Designing a minibinder for a universal stress protein

The binder covers a largely hydrophobic surface on a universal stress protein from Chloroflexota, made of a strand near the end of the chain, a neighbouring helix and a nearby loop.

Target sequence: MFNRILLCLDGTPLAEQMIPYAAEVAEKFGSELVLLQVLQVPSSLAAASAQGAESVIEEEMKRLAFESSTYLNGVAERLRARGLSVHTVTLEGMPGDAIVDYARKNDIGLIAIATHGRKNLGLLVFGSVADHVLRHTNVPVLTLKPQEAKR

Starting binder, 75 residues long: QREEDELYFVIFRLDASFEEFLELADAALHETEHLDVRVLLLRTANGENFLLIFARDEEDFEEAEELVEELRRRR

Backbone model:
């Protein structure tokens, strides 16, 4: 059963399209929502590490983690106002691997993730993170094909 | 408090390969693009494939349900 749903967010409107649908599933099955964001070291900052920049990287990652916590808590508060049980998690690393590992280790029953697929030609194409999750997890995956303008 | 906002949804199980499932999902998106509905894809650990249809309008929901059932039956 879907006791815990891992909702994968990155602060973009595309990823947030999944929120109402993950919330509906959680409501119907009485699931806990776990809101996850995975942070990567910015490439420009990683390139600067050779000049003793480790303390600068550490401070920047602390700032990003604080911003992530603030963001996820804002989403969580809105979902809790609907009566949902919501937990937030910020991880560091490669998003696809982090999502797969977290889901395996934390008894996640469903991964909800929006994908950046191509729209035309009649074929769904997943973005790199969603594709990685789909290929490497044993956990059920709910995905949403993004739509530009729907009326 | 619950507002007047209702969300209808139905789940269709599709006994097909993942590639056939994607083709059917894409067909469902095309057939329902004139309706106010969203089509989501669920793939389970056992390789089962499901389409979920969400709608806020009952008439659009019923039409989408019929269109997707027709697509599923033709498989």
């Amino acid at each position: 059963m879907f006791n815990r749903i891992l909702l994968c967010l990155d602060g973009t409107p595309l990823a947030e399209q999944m929120i109402p649908y993950a919330a509906e599933v959680a409501e119907k099955f009485g699931s806990e929502l776990v809101l996850l964001q995975v942070l990567q070291v910015p490439s420009s900052l990683a390139a600067a590490s050779a000049q003793g920049a480790e303390s600068v990287i550490e401070e920047e990652m602390k700032r990003l983690a604080f911003e992530s916590s603030t963001y996820l808590n804002g989403v969580a508060e809105r979902l809790r106002a609907r009566g949902l049980s919501v937990h937030t998690v910020t991880l560091e690393g490669m998003p696809g691997d982090a999502i797969v590992d977290y889901a395996r280790k934390n008894d996640i029953g469903l991964i909800a993730i929006a994908t950046h697929g191509r729209k035309n030609l009649g074929l769904l194409v997943f973005g790199s993170v969603a594709d990685h999750v789909l290929r490497h997890t044993n956990v059920p995956v709910l995905t949403l094909k993004p739509q530009e303008a729907k009326r | 408090q619950r507002e007047e906002d209702e969300l209808y949804f139905v789940i269709f199980r599709l006994d097909a390969s993942f590639e056939e499932f994607l083709e059917l999902a894409d067909a469902a998106l095309h057939e329902t693009e004139h309706l106010d509905v969203r089509v989501l894809l669920l793939r389970t650990a056992n390789g089962e494939n499901f389409l979920l249809i969400f709608a806020r309008d009952e008439e659009d929901f019923e039409e989408a349900e019929e269109l997707v059932e027709e697509l599923r039956r033709r498989r």

All structures and effects on binding described here are predicted by computation, and none has been measured. In the starting model, the binder's second strand pairs with the target strand through backbone hydrogen bonds, while its first helix lies against the loop. Each round makes one or more mutations in the reference, the best design so far, and is compared with it.

1. What does R38N+L40F do in the binder's second strand? Prediction: it scores below the starting design. Beforehand, R38 hydrogen-bonds to target Q17, and L40 sits among target M18, Y21, L142 and L144. Afterwards the binder cannot be placed reliably. Asparagine may be too short or phenylalanine too bulky, but the two effects cannot be separated.

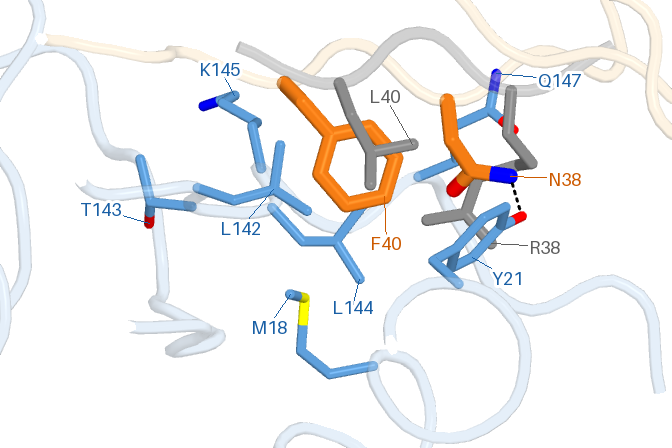
R38N+L40F near target M18, Y21, L142 and L144, with old side chains gray, new ones orange and target residues blue. Only one of the repeated predictions is pictured each time, with dashes for its possible hydrogen bonds; only those that persist from model to model count as bonds in the text.

2. Does the loop mutation D57S matter? Prediction: it scores about level with the reference, which stays in place. Neither aspartate nor serine keeps a contact with the target, so removing this charge probably leaves the interface undisturbed.

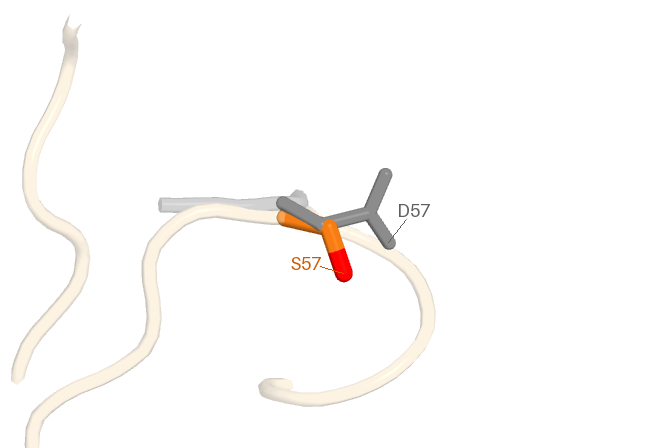
D57S, with no target residue close enough to draw.

3. How does E6R+L7F fare in the binder's opening loop? Prediction: predicted affinity increases, and both mutations are carried forward. L7 touches only target E24, whereas F7 also reaches P20 and Y21. R6 brushes target E24, and binder R38 loses its contact with target L144. An aromatic ring suits proline and tyrosine surfaces, so F7 offers a plausible explanation, although it is not tested alone.

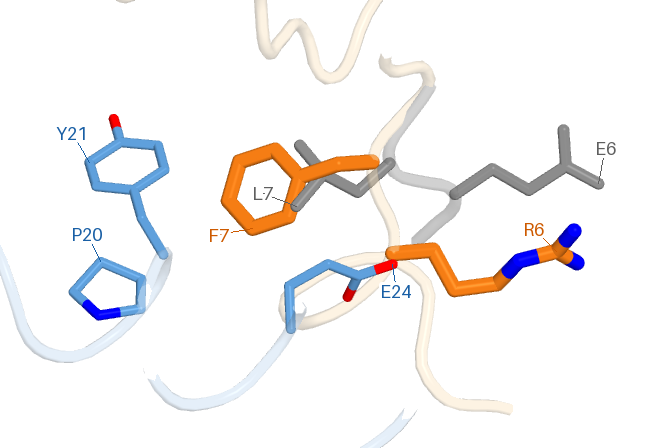
E6R+L7F beside target P20, Y21 and E24.

4. What follows from V39E+L40W in the second strand? Prediction: the pair scores far below the reference. V39 only grazes target L144, but L40 occupies the hydrophobic patch between the target's helix and strand. The mutant has no dependable bound structure. Tryptophan may overfill that patch, and glutamate may sit poorly beside it.

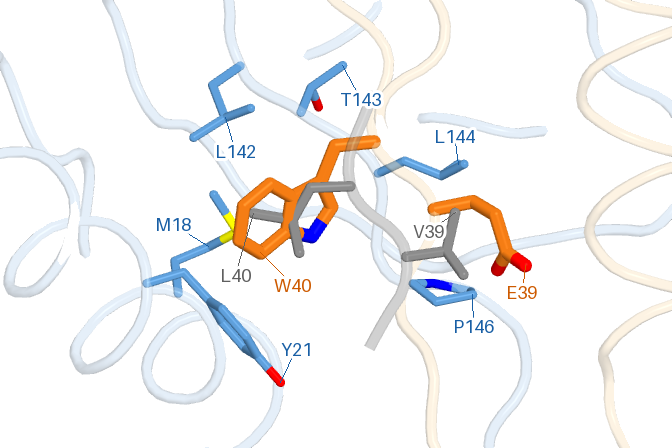
V39E+L40W with target M18, Y21, L142 and L144.

5. What about L22I+L41S, in the first helix and second strand? Prediction: predicted affinity is lower. Binder position 22 trades target F126 for L124. S41 keeps the backbone hydrogen bond to target T143 but gives up leucine's contact with L124. Binder L29 and R38 gain contacts with target K145 and L144, respectively, which apparently do not make up for the altered packing against the target loop.

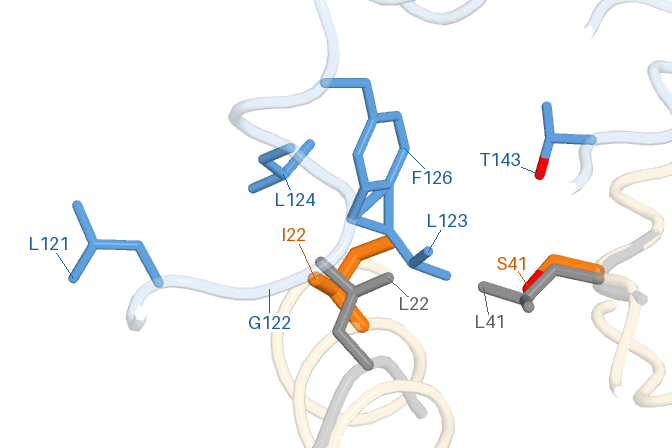
L22I+L41S near target L124, F126 and T143.

6. How does the binder respond to L22V+R38I? Prediction: the pair is predicted to weaken binding greatly. In the reference, L22 meets target F126, while R38 lies along target Y21 and Q147 and hydrogen-bonds to Q17 and the K145 backbone. An isoleucine side chain cannot form those bonds. That may contribute, though the mutant's placement is too uncertain to inspect.

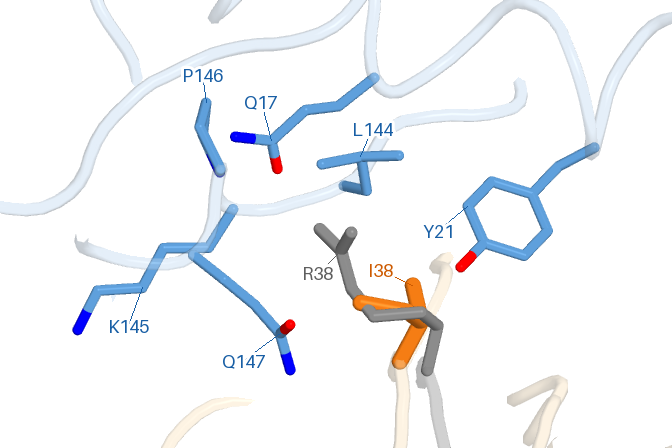
R38I with target Q17, Y21, K145 and Q147.

7. What is the effect of D26Y in the first helix? Prediction: predicted affinity decreases. Aspartate rests against target L123, whereas tyrosine touches K119 and G122 instead. The larger side chain finds new neighbours, but the short acidic one seems to fit this stretch of the target better.

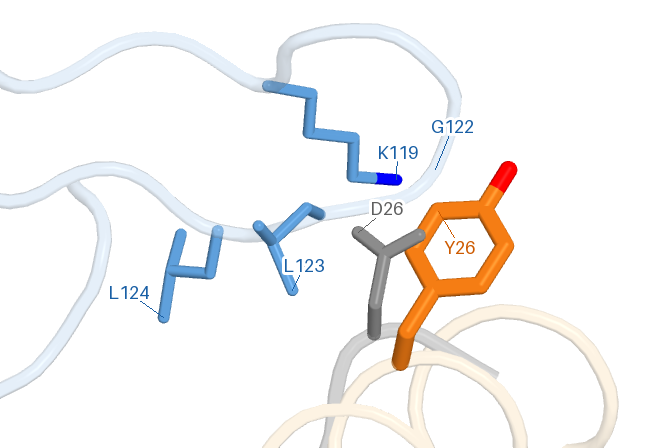
D26Y beside target K119, G122, L123 and L124.

8. Where does R38T+A45L, at opposite ends of the second strand, leave the design? Prediction: it scores far below the reference. No trustworthy bound arrangement emerges. Threonine probably cannot span target Q17 and K145 as arginine does, and leucine may crowd target N138, which the small A45 touches.

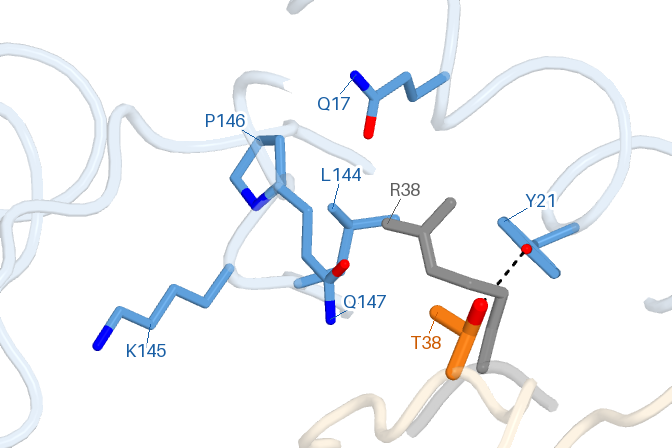
R38T with target Q17, Y21, K145 and Q147.

9. What happens with F18L in the first helix? Prediction: this mutation is predicted to weaken binding. F18 lies against target F126, while leucine holds no lasting contact with the target. Both side chains are hydrophobic, so the reach or flat face of the ring is probably what matters.

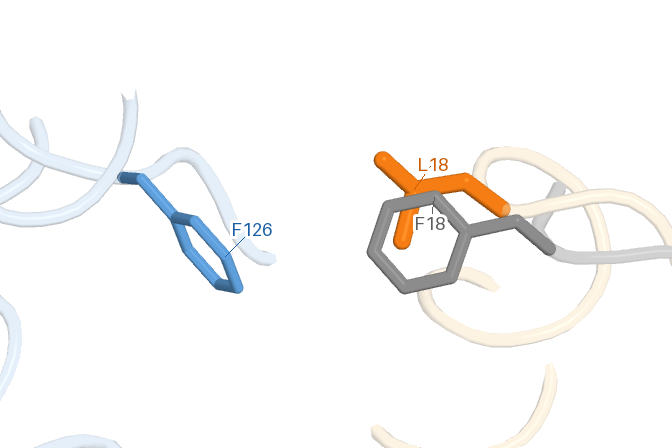
F18L beside target F126.

10. How does L42F fare in the second strand? Prediction: it scores below the reference. L42 touches target L142, and phenylalanine adds L110, P140 and V141. In the third strand, however, binder L52 loses target L142 and binder F54 loses target E24. The ring may prop the sheet away from the target, gaining local contact at its neighbours' expense.

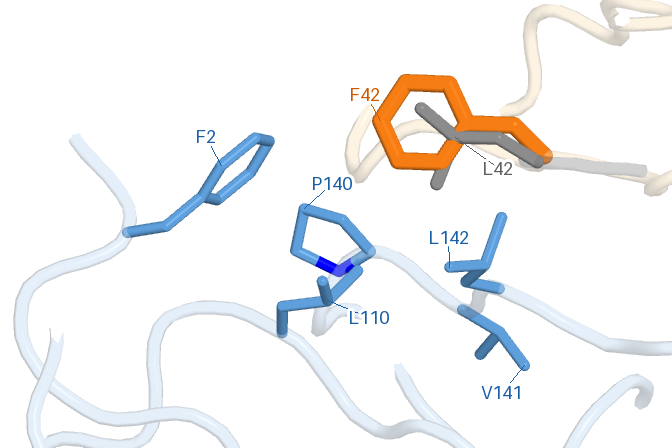
L42F among target L110, P140, V141 and L142.

11. What do the loop mutations E3I+A45G bring? Prediction: predicted affinity is higher, and this becomes the reference. E3 has no stable partner, but I3 reaches target I19, R78 and L79, and its backbone hydrogen-bonds to R82. G45 forms a backbone hydrogen bond with target N138, which alanine simply touches, and binder Q1 picks up target P20. Added hydrophobic contact, glycine's backbone freedom or both could be responsible.

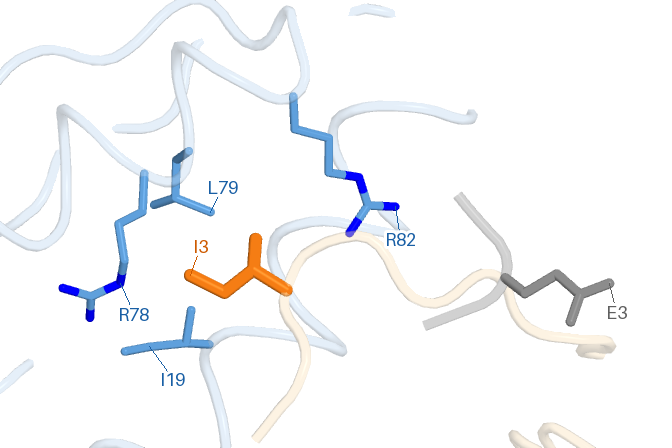
E3I near target I19, R78, L79 and R82, with the old binder laid onto the new pose.

12. Does D5A in the opening loop make a difference? Prediction: predicted affinity is essentially unchanged, and the mutation is not kept. Alanine gives up glancing contacts with target E24 and R82. Binder Q1 and L29 also lose target P20 and L124, and I3 loses its hydrogen bond, suggesting that these interactions contribute little.

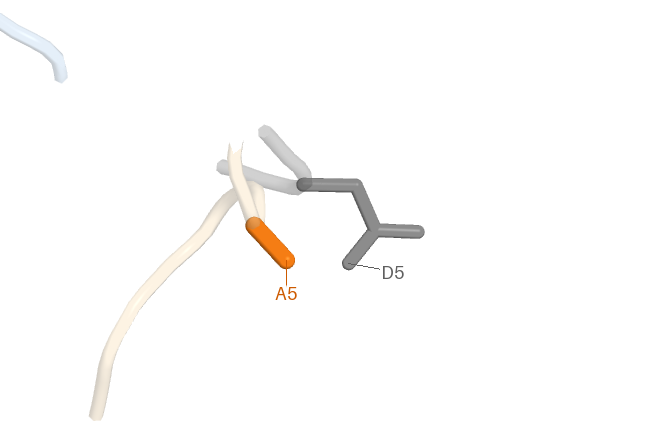
D5A, with no target residue within drawing distance.

13. What comes of L40V+L52M in adjacent strands? Prediction: predicted affinity decreases sharply. Valine retains target L142 and L144 but no longer reaches M18 or Y21. Methionine only skims target L142, where L52 makes firmer contact. The hydrophobic centre probably becomes underfilled, and a new contact between binder E4 and target R82 does not compensate.

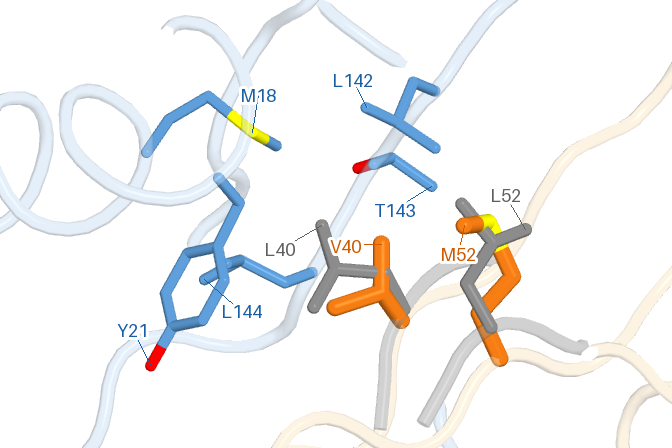
L40V+L52M with target M18, Y21, L142 and L144.

14. What about R2S+D36N, both in loops? Prediction: the pair scores about the same as the reference and is not carried forward. Neither position engages the target before or after. The contact between binder Q1 and target P20 disappears, again at no evident cost.

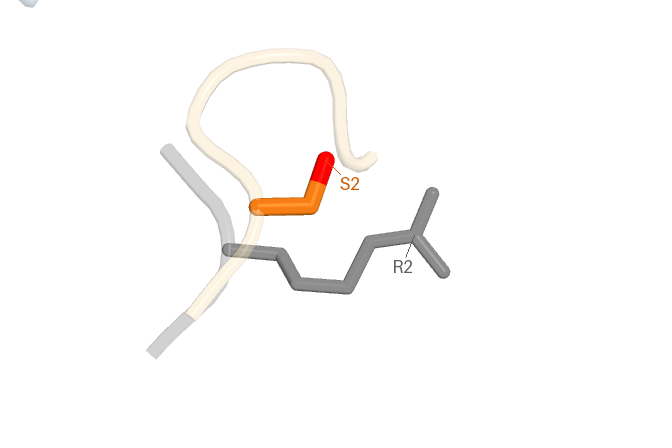
R2S, with no target residue near enough to show.

15. How does F9I affect the first strand's fit? Prediction: it is predicted to strengthen binding, and it joins the reference. Both side chains lie against target E24 and K28, and the Q1, I3 and L29 interactions lost in round 12 drop out here too. The contacts do not explain the gain, though isoleucine's preference for strands may play a part.

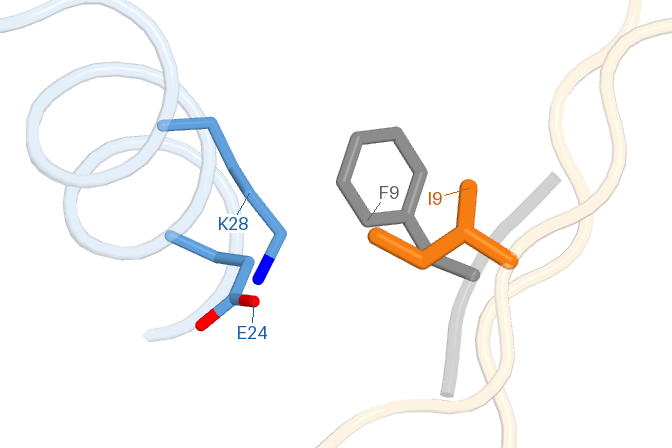
F9I beside target E24 and K28.

16. What does E4D+A25R do in the opening loop and first helix? Prediction: predicted affinity is lower. Position 4 stays clear of the target, while position 25 swaps a faint contact with target L124 for one with F126. Binder L41 gains a hydrogen bond to target T143, but binder D26 loses target L123. The bulky arginine may disturb how the helix meets the target loop.

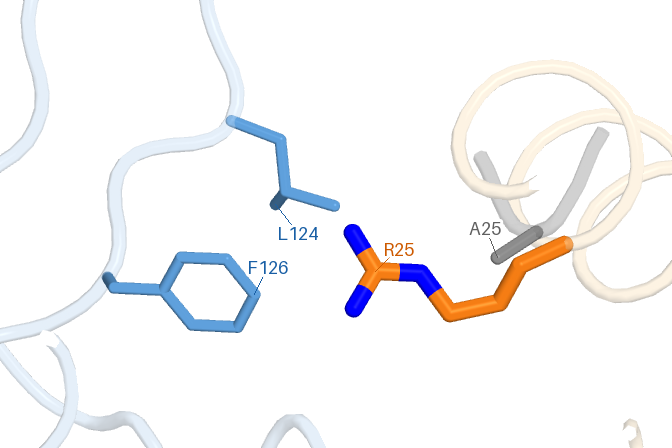
A25R near target L124 and F126.

17. How does D5S+L22A compare? Prediction: it scores below the reference. D5 now forms a salt bridge with target R82, whereas serine merely brushes E24. Alanine loses leucine's contact with target F126 and only grazes L124. Round 12 hints that position 5 is tolerant, but the salt bridge is absent there, so either loss could matter.

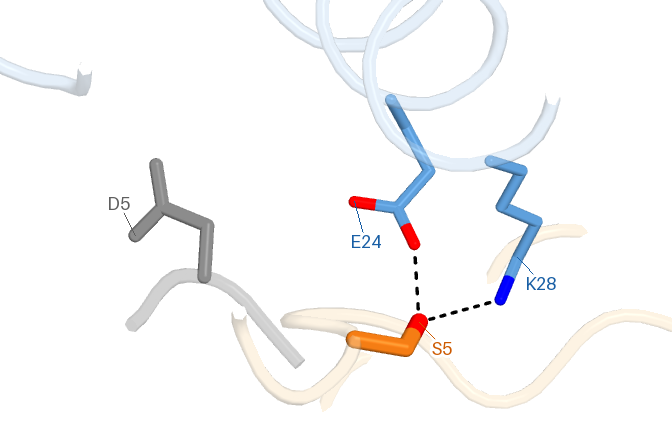
D5S near target E24 and K28, with the old binder laid onto the new pose.

18. What happens with L22Y on its own? Prediction: predicted affinity is much lower. Tyrosine keeps target F126, adds contact with L124 and hydrogen-bonds to its backbone, while binder D26 loses target L123. These contacts hardly account for so large a drop. A bigger, more polar side chain may fit poorly between helix and loop.

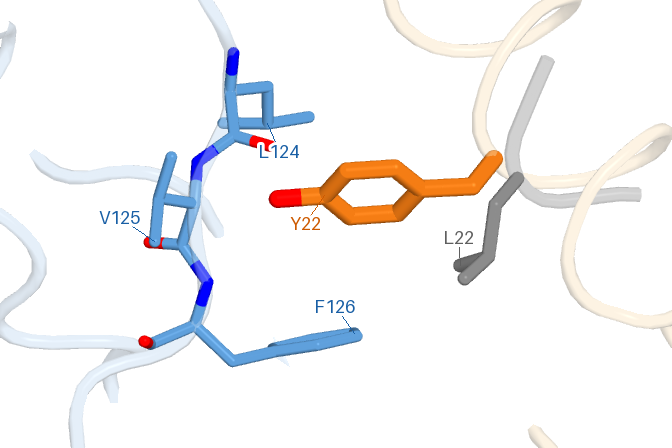
L22Y with target L124, V125 and F126.

19. What results from A25R+V37A? Prediction: predicted affinity decreases. Arginine now reaches target K145, and alanine loses valine's slight contact with target Q147. As in round 16, binder D26 parts from target L123. The repeat suggests that R25 unsettles this region, although neither round isolates it.

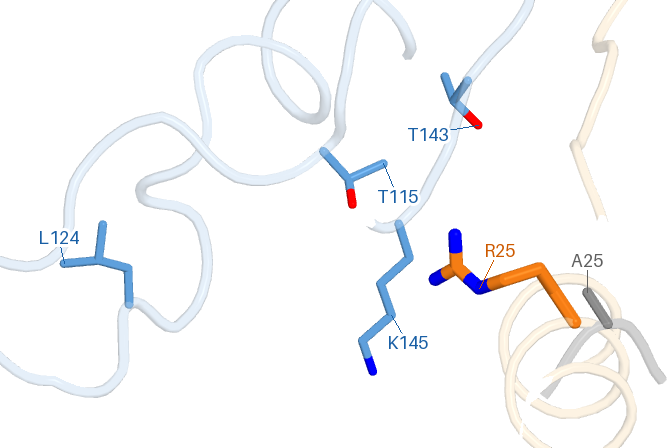
A25R near target T115, L124, T143 and K145.

The best design is the reference from round 15, carrying E3I+E6R+L7F+F9I+A45G. It scores far above the start, and its interface is modelled with confidence.

Final sequence: QRIEDRFYIVIFRLDASFEEFLELADAALHETEHLDVRVLLLRTGNGENFLLIFARDEEDFEEAEELVEELRRRR

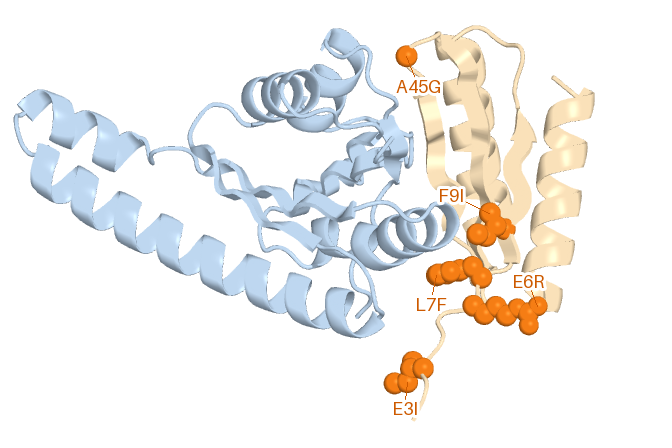
The final complex, with the target pale blue, the binder pale orange and side chains that differ from the start as orange spheres.

The predictions favor a binder strand that pairs with target V141 and T143 through the backbones of R43 and L41. Around it they favor medium-sized hydrophobic side chains: L40, L42 and L52 on target L142, and L41 on target L124. The long R38 supplies hydrogen bonds to target Q17 and the K145 backbone. Every replacement of R38 or L40 scores lower, though always alongside another mutation.

At the target loop, the preferred arrangement is an aromatic F18 and a leucine at 22 against target F126, with a small residue at 25 and D26 beside target L123. At the target helix, binder F7 and F54 cover target Y21 and E24, and isoleucine is favored over phenylalanine at 9. I3 and G45 are favored as a pair, although their new contacts are not steady features of the final model.

The changes to avoid are shortening the side chains that carry the interface and introducing large rings at binder positions 22, 26, 42 and probably 40. Such rings can touch more of the target and still lower predicted affinity.